# Design review: a minibinder for a FluMu N-terminal domain protein

The target is the Mu-like prophage FluMu N-terminal domain-containing protein from an unclassified Alteromonas.

Target sequence: MPVIKNSTSKPVRSAGVDFKPGENKFADGALTPAQLAQVNAAPALEIIAVPADEKAALPQKSQESKA

Starting binder: SNEDDYPVEKVKSPKHLKMLLNAVFKRKGKFEKIKNDPKKARKYGDRQKRLIDREQGFLIKKVGETDDKKEIKKLFDAISILKNFVKLILANQ

A model of the two together, with the target as the first chain:
Amino acid sequence: MPVIKNSTSKPVRSAGVDFKPGENKFADGALTPAQLAQVNAAPALEIIAVPADEKAALPQKSQESKA
Amino acid sequence: SNEDDYPVEKVKSPKHLKMLLNAVFKRKGKFEKIKNDPKKARKYGDRQKRLIDREQGFLIKKVGETDDKKEIKKLFDAISILKNFVKLILANQ
């Protein structure tokens, strides 16, 4: 489950996604490797956790997002 | 001075990626030495930000073109190194 932290106090847009201030949690496969690379390039964003499956299996496999 | 400017378009293999990163480390070292001169730091920093943006764009494209996990990891690490240099530049502006 990737977690991307926006270290600023304002929304930051990267890879077609808006990241709110603080931690943004995503389901496994929600971001492709290219999207994660784009996020990784942004100075305001930090990838805190990367899924164990490093291949893009299926986007939006959100089994964990069932609350 | 341009032996520190490795053209990103030449990055076709892990060996070439390592050559790019060596150049980036030298460019970072030069910035550290001039960051206290506002005119030089501004001019060099702005040039470096533009170059880094182009370099990261190229490397991000390569991430999208491969399924090799080892290559993806190396590309990610390179993008992170470039980000850290941008952070250094921004901290001195």

All structures and effects on binding here are computed rather than measured, and reflect how a prediction model judges the interface.

## 1. Arginine at 73

The first step puts arginine in place of Lys73, a residue on the binder's third helix with no lasting target contact. The replacement is expected to make little difference, and the starting design remains the running best. Arginine reaches the target's Pro59, but that contact appears to add little.

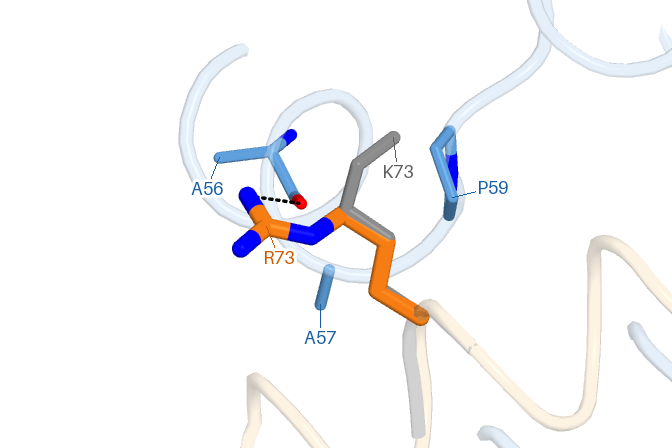
Arginine (orange) in place of Lys73 (gray), overlaid in the new pose, with target Ala56, Ala57 and Pro59 in blue. Only one of the repeated predictions is pictured each time, with dashes for its possible hydrogen bonds; some don't hold up in repeat predictions, and the text doesn't count them.

## 2. Tyrosine at 64

On the binder's second helix, tyrosine goes in place of Gly64, which only grazes the target's Ala34. This is expected to hurt and is dropped. The ring does rest against Ala34, so the contacts alone do not explain the loss.

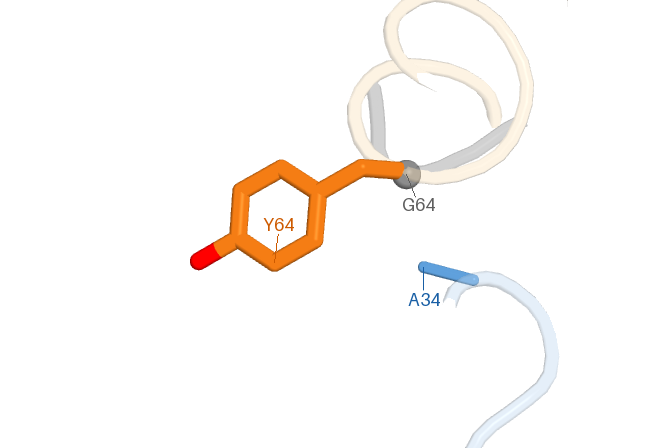
Tyrosine in place of Gly64, overlaid in the new pose, with target Ala34.

## 3. Valine at 83

Valine goes in place of Lys83 on the third helix. The lysine lies against target residues Asn40 through Pro43, hydrogen bonds to the backbone of Asn40, Ala42 and Leu45, and forms a salt bridge with Glu46. Predicted binding is about unchanged, and lysine stays. Valine touches only the target's Ala41 and Pro43, and the binder's Lys87 also loses its bridge to Glu46. Why these losses cost so little is unclear.

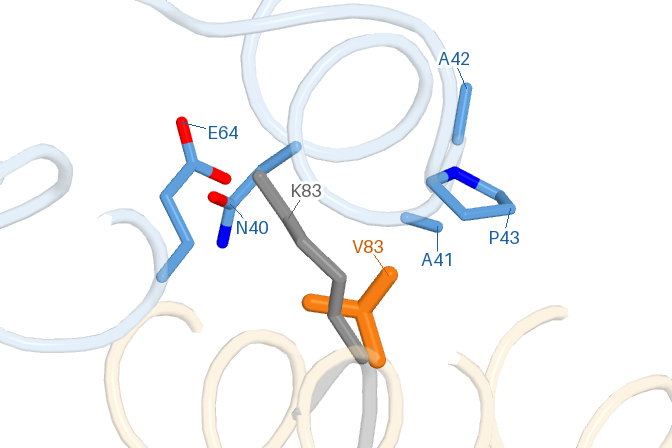
Valine in place of Lys83, overlaid in the new pose, with target Asn40 through Pro43 and Glu64.

## 4. Positions 56, 86 and 90

This step combines methionine in place of Gln56, phenylalanine in place of Val86 and isoleucine in place of Leu90. Gln56, on the second helix, meets the target's Ala41; the others meet its loop residue Pro43 from the third helix. The set is expected to hurt and is not kept. Met56 and Phe86 retain those partners, while Ile90 loses Pro43. That loss may contribute, though no replacement is isolated.

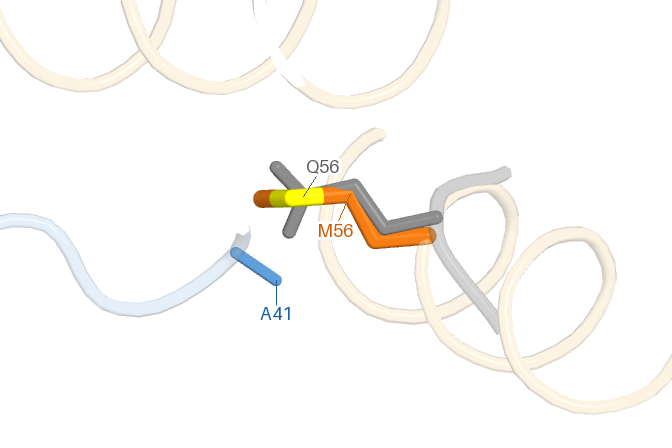
Methionine in place of Gln56, with target Ala41.

## 5. Positions 79, 87 and 90

The third helix receives asparagine in place of Ile79, methionine in place of Lys87 and histidine in place of Leu90. Ile79 covers the target's Asn40 and Ala41, the other two touch its Pro43, and Lys87 also pairs with its Glu46. Together they are expected to hurt badly, so the running best stands. The model cannot place the binder reliably, perhaps because nonpolar packing and a charge pair disappear at once.

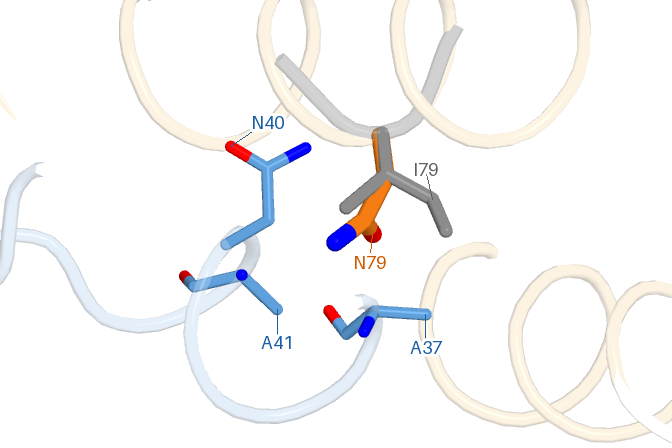
Asparagine in place of Ile79, laid onto the earlier pose, with target Ala37, Asn40 and Ala41.

## 6. Methionine at 76

Methionine goes in place of Phe76, which sits on the third helix against Leu36, Ala37 and Asn40 of the target's helix, with a backbone hydrogen bond to Asn40. The replacement is expected to help, and this design becomes the running best.

Methionine keeps all those contacts. Nearby, the binder's Ile79 gains the target's Ala37, while the binder's Ser80 loses its hydrogen bond to Asn40. A flexible nonpolar chain probably fits this surface better than a rigid ring, letting the helices settle together.

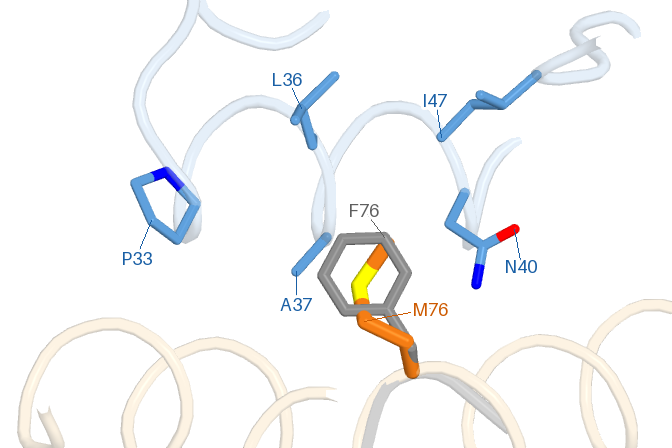
Methionine in place of Phe76, with target Pro33, Leu36, Ala37, Asn40 and Ile47.

## 7. Positions 56, 72 and 83

The Met76 design takes methionine in place of Gln56, valine in place of Ile72 and histidine in place of Lys83. On the target, the old residues respectively touch Ala41, brush Pro33, and bond to the backbone around the loop and to Glu46. The combination is expected to hurt greatly and is discarded. No dependable binding arrangement emerges. Histidine lacks lysine's reach and is mostly uncharged, which may matter, but its share cannot be separated.

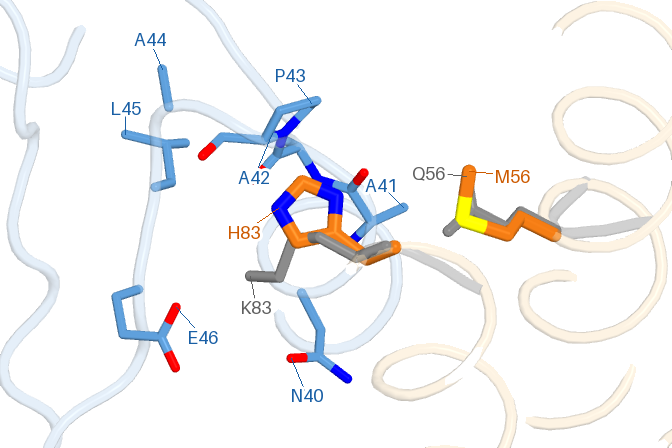
Histidine in place of Lys83 and methionine in place of Gln56, laid onto the earlier pose, with target Asn40 through Glu46.

## 8. Positions 79, 83 and 87

Here alanine goes in place of Ile79, phenylalanine in place of Lys83 and arginine in place of Lys87. The isoleucine covers the target's Ala37, Asn40 and Ala41, and both lysines engage its Pro43 and Glu46. A large loss in binding is expected, and none is kept. The binder's position becomes uncertain. Alanine may leave a gap over the target's helix, while phenylalanine brings bulk without hydrogen bond donors.

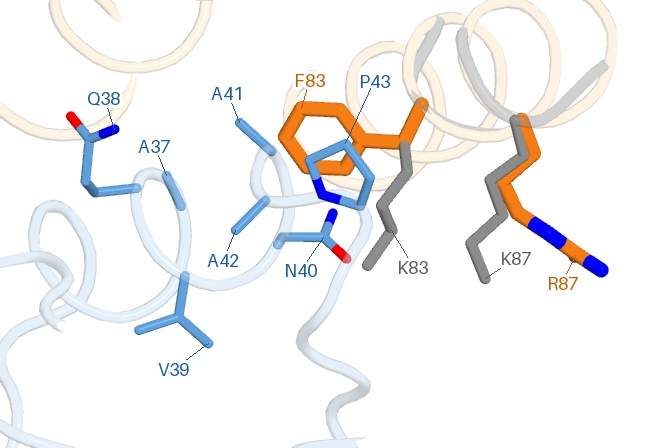
Phenylalanine in place of Lys83 and arginine in place of Lys87, laid onto the earlier pose, with target Ala37 through Pro43.

## 9. Positions 83, 87 and 90

Glutamate goes in place of both Lys83 and Lys87, with alanine in place of Leu90. All three old residues touch the target's Pro43, and the lysines pair with its Glu46. This is expected to hurt severely and is set aside. The model finds no convincing complex. Repulsion between the new carboxylates and Glu46 is a plausible cause, possibly compounded by thinner cover over Pro43.

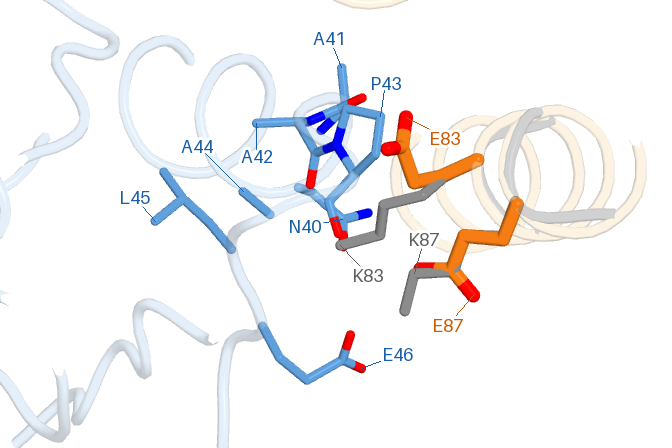
Glutamate in place of Lys83 and Lys87, laid onto the earlier pose, with target Asn40 through Glu46.

## 10. Positions 79, 87 and 90

This step puts threonine in place of Ile79, tyrosine in place of Lys87 and isoleucine in place of Leu90. Ile79 lies on the target's helix, the others on its Pro43, with Lys87 bridging to its Glu46. The replacements are expected to hurt, leaving the running best unchanged.

The binder's Thr79 and Ser80 now hydrogen bond to the target's Asn40, Tyr87 bonds to the backbone of its Pro43, and Ile72 settles on its Pro33. These gains apparently fail to repay the lost packing at 79, the lost salt bridge and weaker loop contacts at 83 and 90.

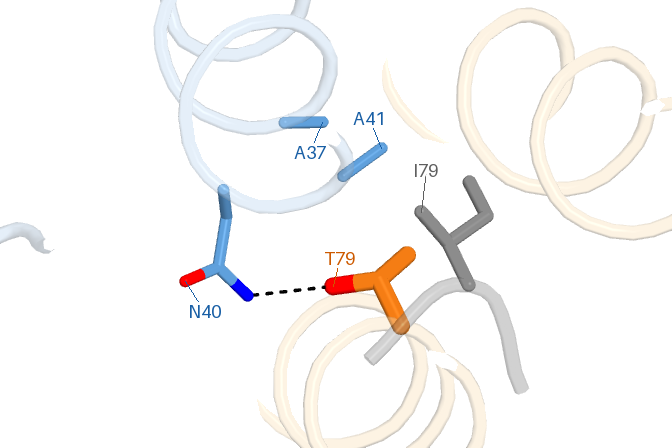
Threonine in place of Ile79, with target Ala37, Asn40 and Ala41.

## 11. Positions 76, 80 and 83

Glutamine goes in place of Met76, alanine in place of Ser80 and glutamate in place of Lys83. All three old residues meet the target's Asn40, the serine only faintly; methionine also covers Leu36 and Ala37, and lysine reaches the loop and Glu46. The set is expected to hurt considerably and is dropped. With no trustworthy placement, the cause is a guess: a polar group on a nonpolar patch, plus like charges near Glu46.

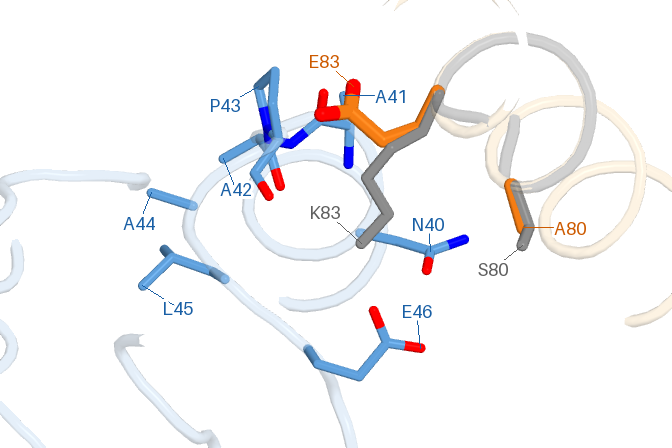
Glutamate in place of Lys83 and alanine in place of Ser80, laid onto the earlier pose, with target Asn40 through Glu46.

## 12. Arginine at 73

Arginine in place of Lys73 returns, now alongside Met76, where the lysine still has no regular target partner. No appreciable effect is expected, and lysine is retained. Arginine finds no stable contact either, suggesting that this position lies outside the working interface.

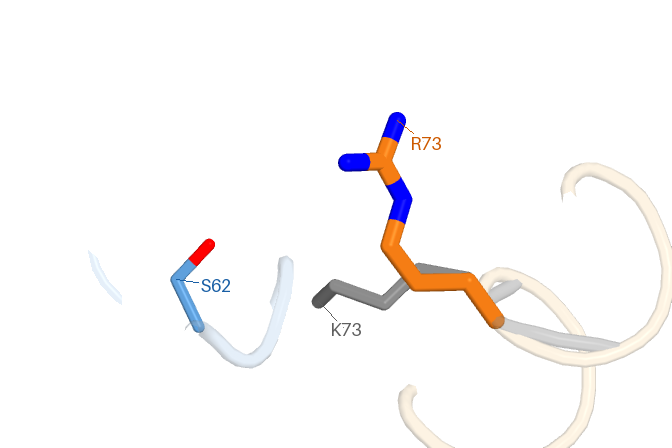
Arginine in place of Lys73, overlaid in the new pose, with target Ser62.

## 13. Leucine at 83

The sole replacement is leucine in place of Lys83, which bonds to the target's backbone at Asn40, Ala42 and Leu45 and pairs with its Glu46. It is expected to hurt sharply, so lysine stays.

Leucine touches the target's Ala42 and Pro43 but makes none of those polar links, although the binder's Ser80 regains its bond to Asn40. Their loss cannot be the whole explanation, since valine gives them up at little cost in step 3. Side-chain shape may matter, or the Met76 design may depend more on lysine than the Phe76 design does.

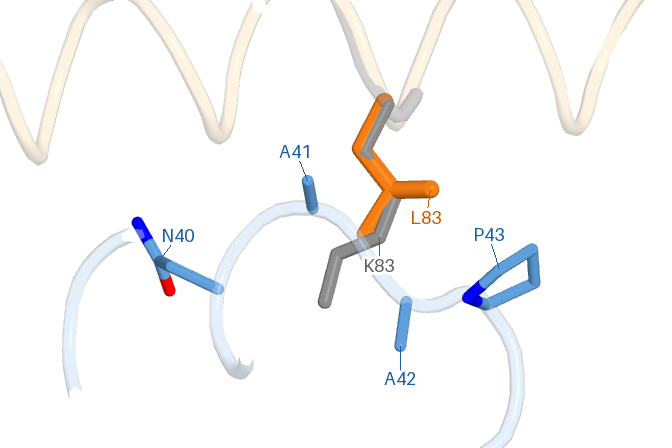
Leucine in place of Lys83, overlaid in the new pose, with target Asn40 through Pro43.

## 14. Glutamate at 76

Glutamate goes in place of Met76, which rests on the target's Leu36, Ala37 and Asn40. Predicted binding suffers heavily, and methionine is kept. The binder no longer has a well-defined position. Burying a charge against leucine and alanine is probably too costly at a site that accepts both phenylalanine and methionine.

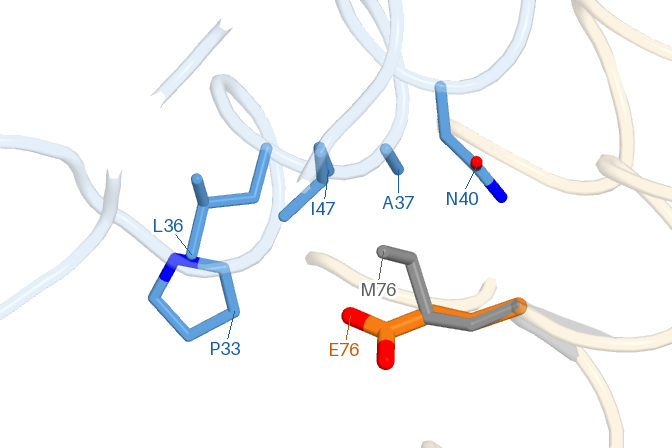
Glutamate in place of Met76, laid onto the earlier pose, with target Pro33, Leu36, Ala37, Asn40 and Ile47.

## 15. Arginine at 56

This step tries arginine in place of Gln56, the second-helix neighbor of the target's Ala41. The replacement is expected to hurt a great deal and is not carried forward. The modelled complex is too uncertain to give contacts. A longer, charged side chain may be hard to accommodate beside that alanine.

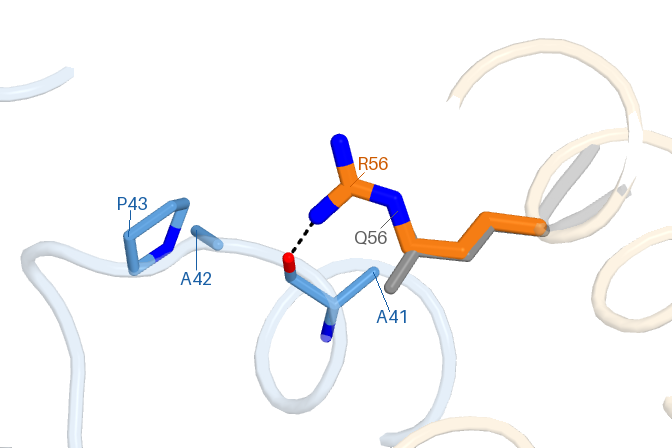
Arginine in place of Gln56, with target Ala41, Ala42 and Pro43.

## 16. Positions 56, 64 and 76

Methionine in place of Gln56 comes with serine in place of Gly64 and glutamate in place of Met76. Along the target's helix, the old residues respectively touch Ala41, skim Ala34, and cover Leu36, Ala37 and Asn40. The trio is expected to hurt badly and is discarded. No reliable complex is predicted. Glutamate could be enough to explain this, given step 14, so little is learned about the other two.

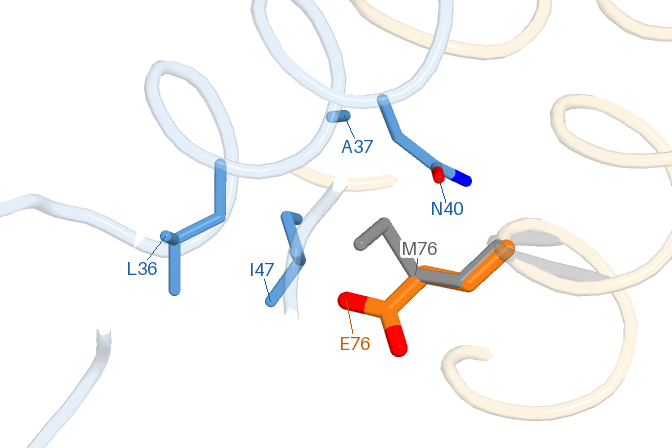
Glutamate in place of Met76, laid onto the earlier pose, with target Leu36, Ala37, Asn40 and Ile47.

## 17. Threonine at 72

Threonine goes in place of Ile72, a third-helix residue in glancing contact with the target's Pro33. Binding is expected to stay about the same, and the running best keeps isoleucine. The faint contact disappears, which suggests it contributes little.

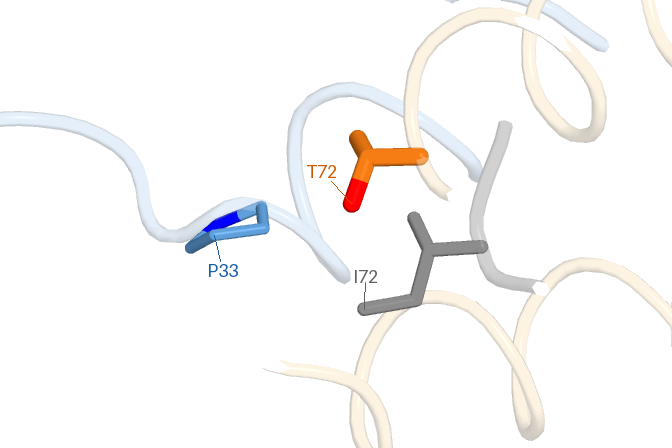
Threonine in place of Ile72, with target Pro33.

## 18. Positions 76, 83 and 87

The replacements are glutamate in place of Met76, arginine in place of Lys83 and glycine in place of Lys87. Methionine covers the target's helix, while the lysines meet its Pro43 and Glu46. They are expected to hurt severely, and none is retained. The binder's placement is unresolved. Glutamate again could suffice, and glycine may loosen the binder's helix, so arginine at 83 cannot be judged separately.

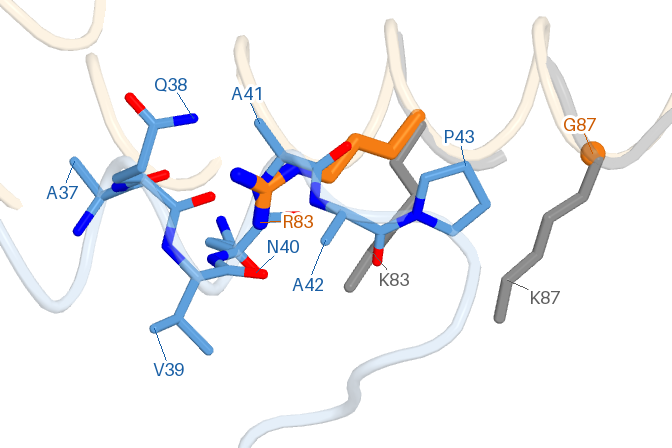
Arginine in place of Lys83 and glycine in place of Lys87, laid onto the earlier pose, with target Ala37 through Pro43.

## 19. Positions 18, 23 and 80

Methionine goes in place of Lys18, serine in place of Ala23 and lysine in place of Ser80. The first two sit on the binder's first helix without sustained target contact, and Ser80 just brushes the target's Asn40. The combination is expected to help, and all three enter the running best.

Lys80 forms a salt bridge with the target's Glu46, and the binder's Lys83 regains contact with the target's Ala41. Met18 and Ser23 stay off the interface. The new charge pair is the likeliest contributor, but no variant tests it alone.

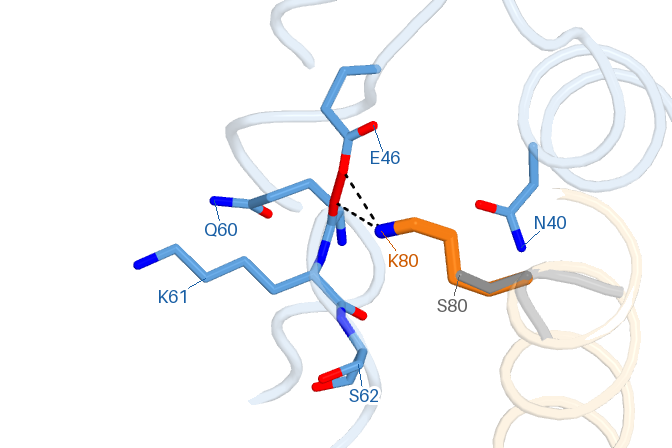
Lysine in place of Ser80, overlaid in the new pose, with target Asn40, Glu46 and Gln60 through Ser62.

## The resulting design and what the target wants

The best design overall comes from step 19. It carries Met18, Ser23, Met76 and Lys80, and is predicted to bind far better than the start.

Final binder: SNEDDYPVEKVKSPKHLMMLLNSVFKRKGKFEKIKNDPKKARKYGDRQKRLIDREQGFLIKKVGETDDKKEIKKLMDAIKILKNFVKLILANQ

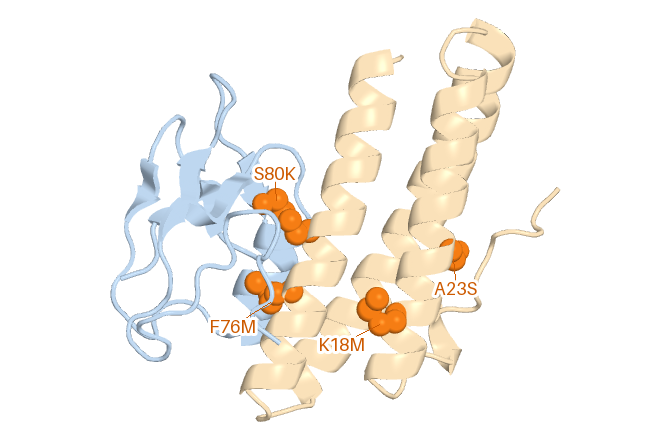
The whole final complex, with the target pale blue, the binder pale orange and side chains that differ from the start as orange spheres.

The predictions favor a binder that lays nonpolar side chains along the target's helix from Pro33 to Ala41. The binder's Met76 and Ile79 carry this patch, beside Ile60 and Val63, which are never varied. Flexible methionine is preferred to phenylalanine at 76, and glutamate is strongly disfavored. Smaller or polar residues at 79 appear only in losing combinations. At binder position 56, glutamine fares much better than arginine.

Around the target's loop and Glu46, the predictions favor long, positively charged side chains. In the final binder, Lys80 and Lys83 pair with that glutamate, Lys83 also bonds to the target's backbone, and Lys87 and Leu90 cover the target's Pro43. Lysine is the safest choice at 83, where valine is tolerated alongside Phe76 but leucine is costly alongside Met76. The modelled results argue against combinations that put acidic residues here or trade packing for extra hydrogen bonds, and show little to gain from the replacements tried at binder positions 72 and 73.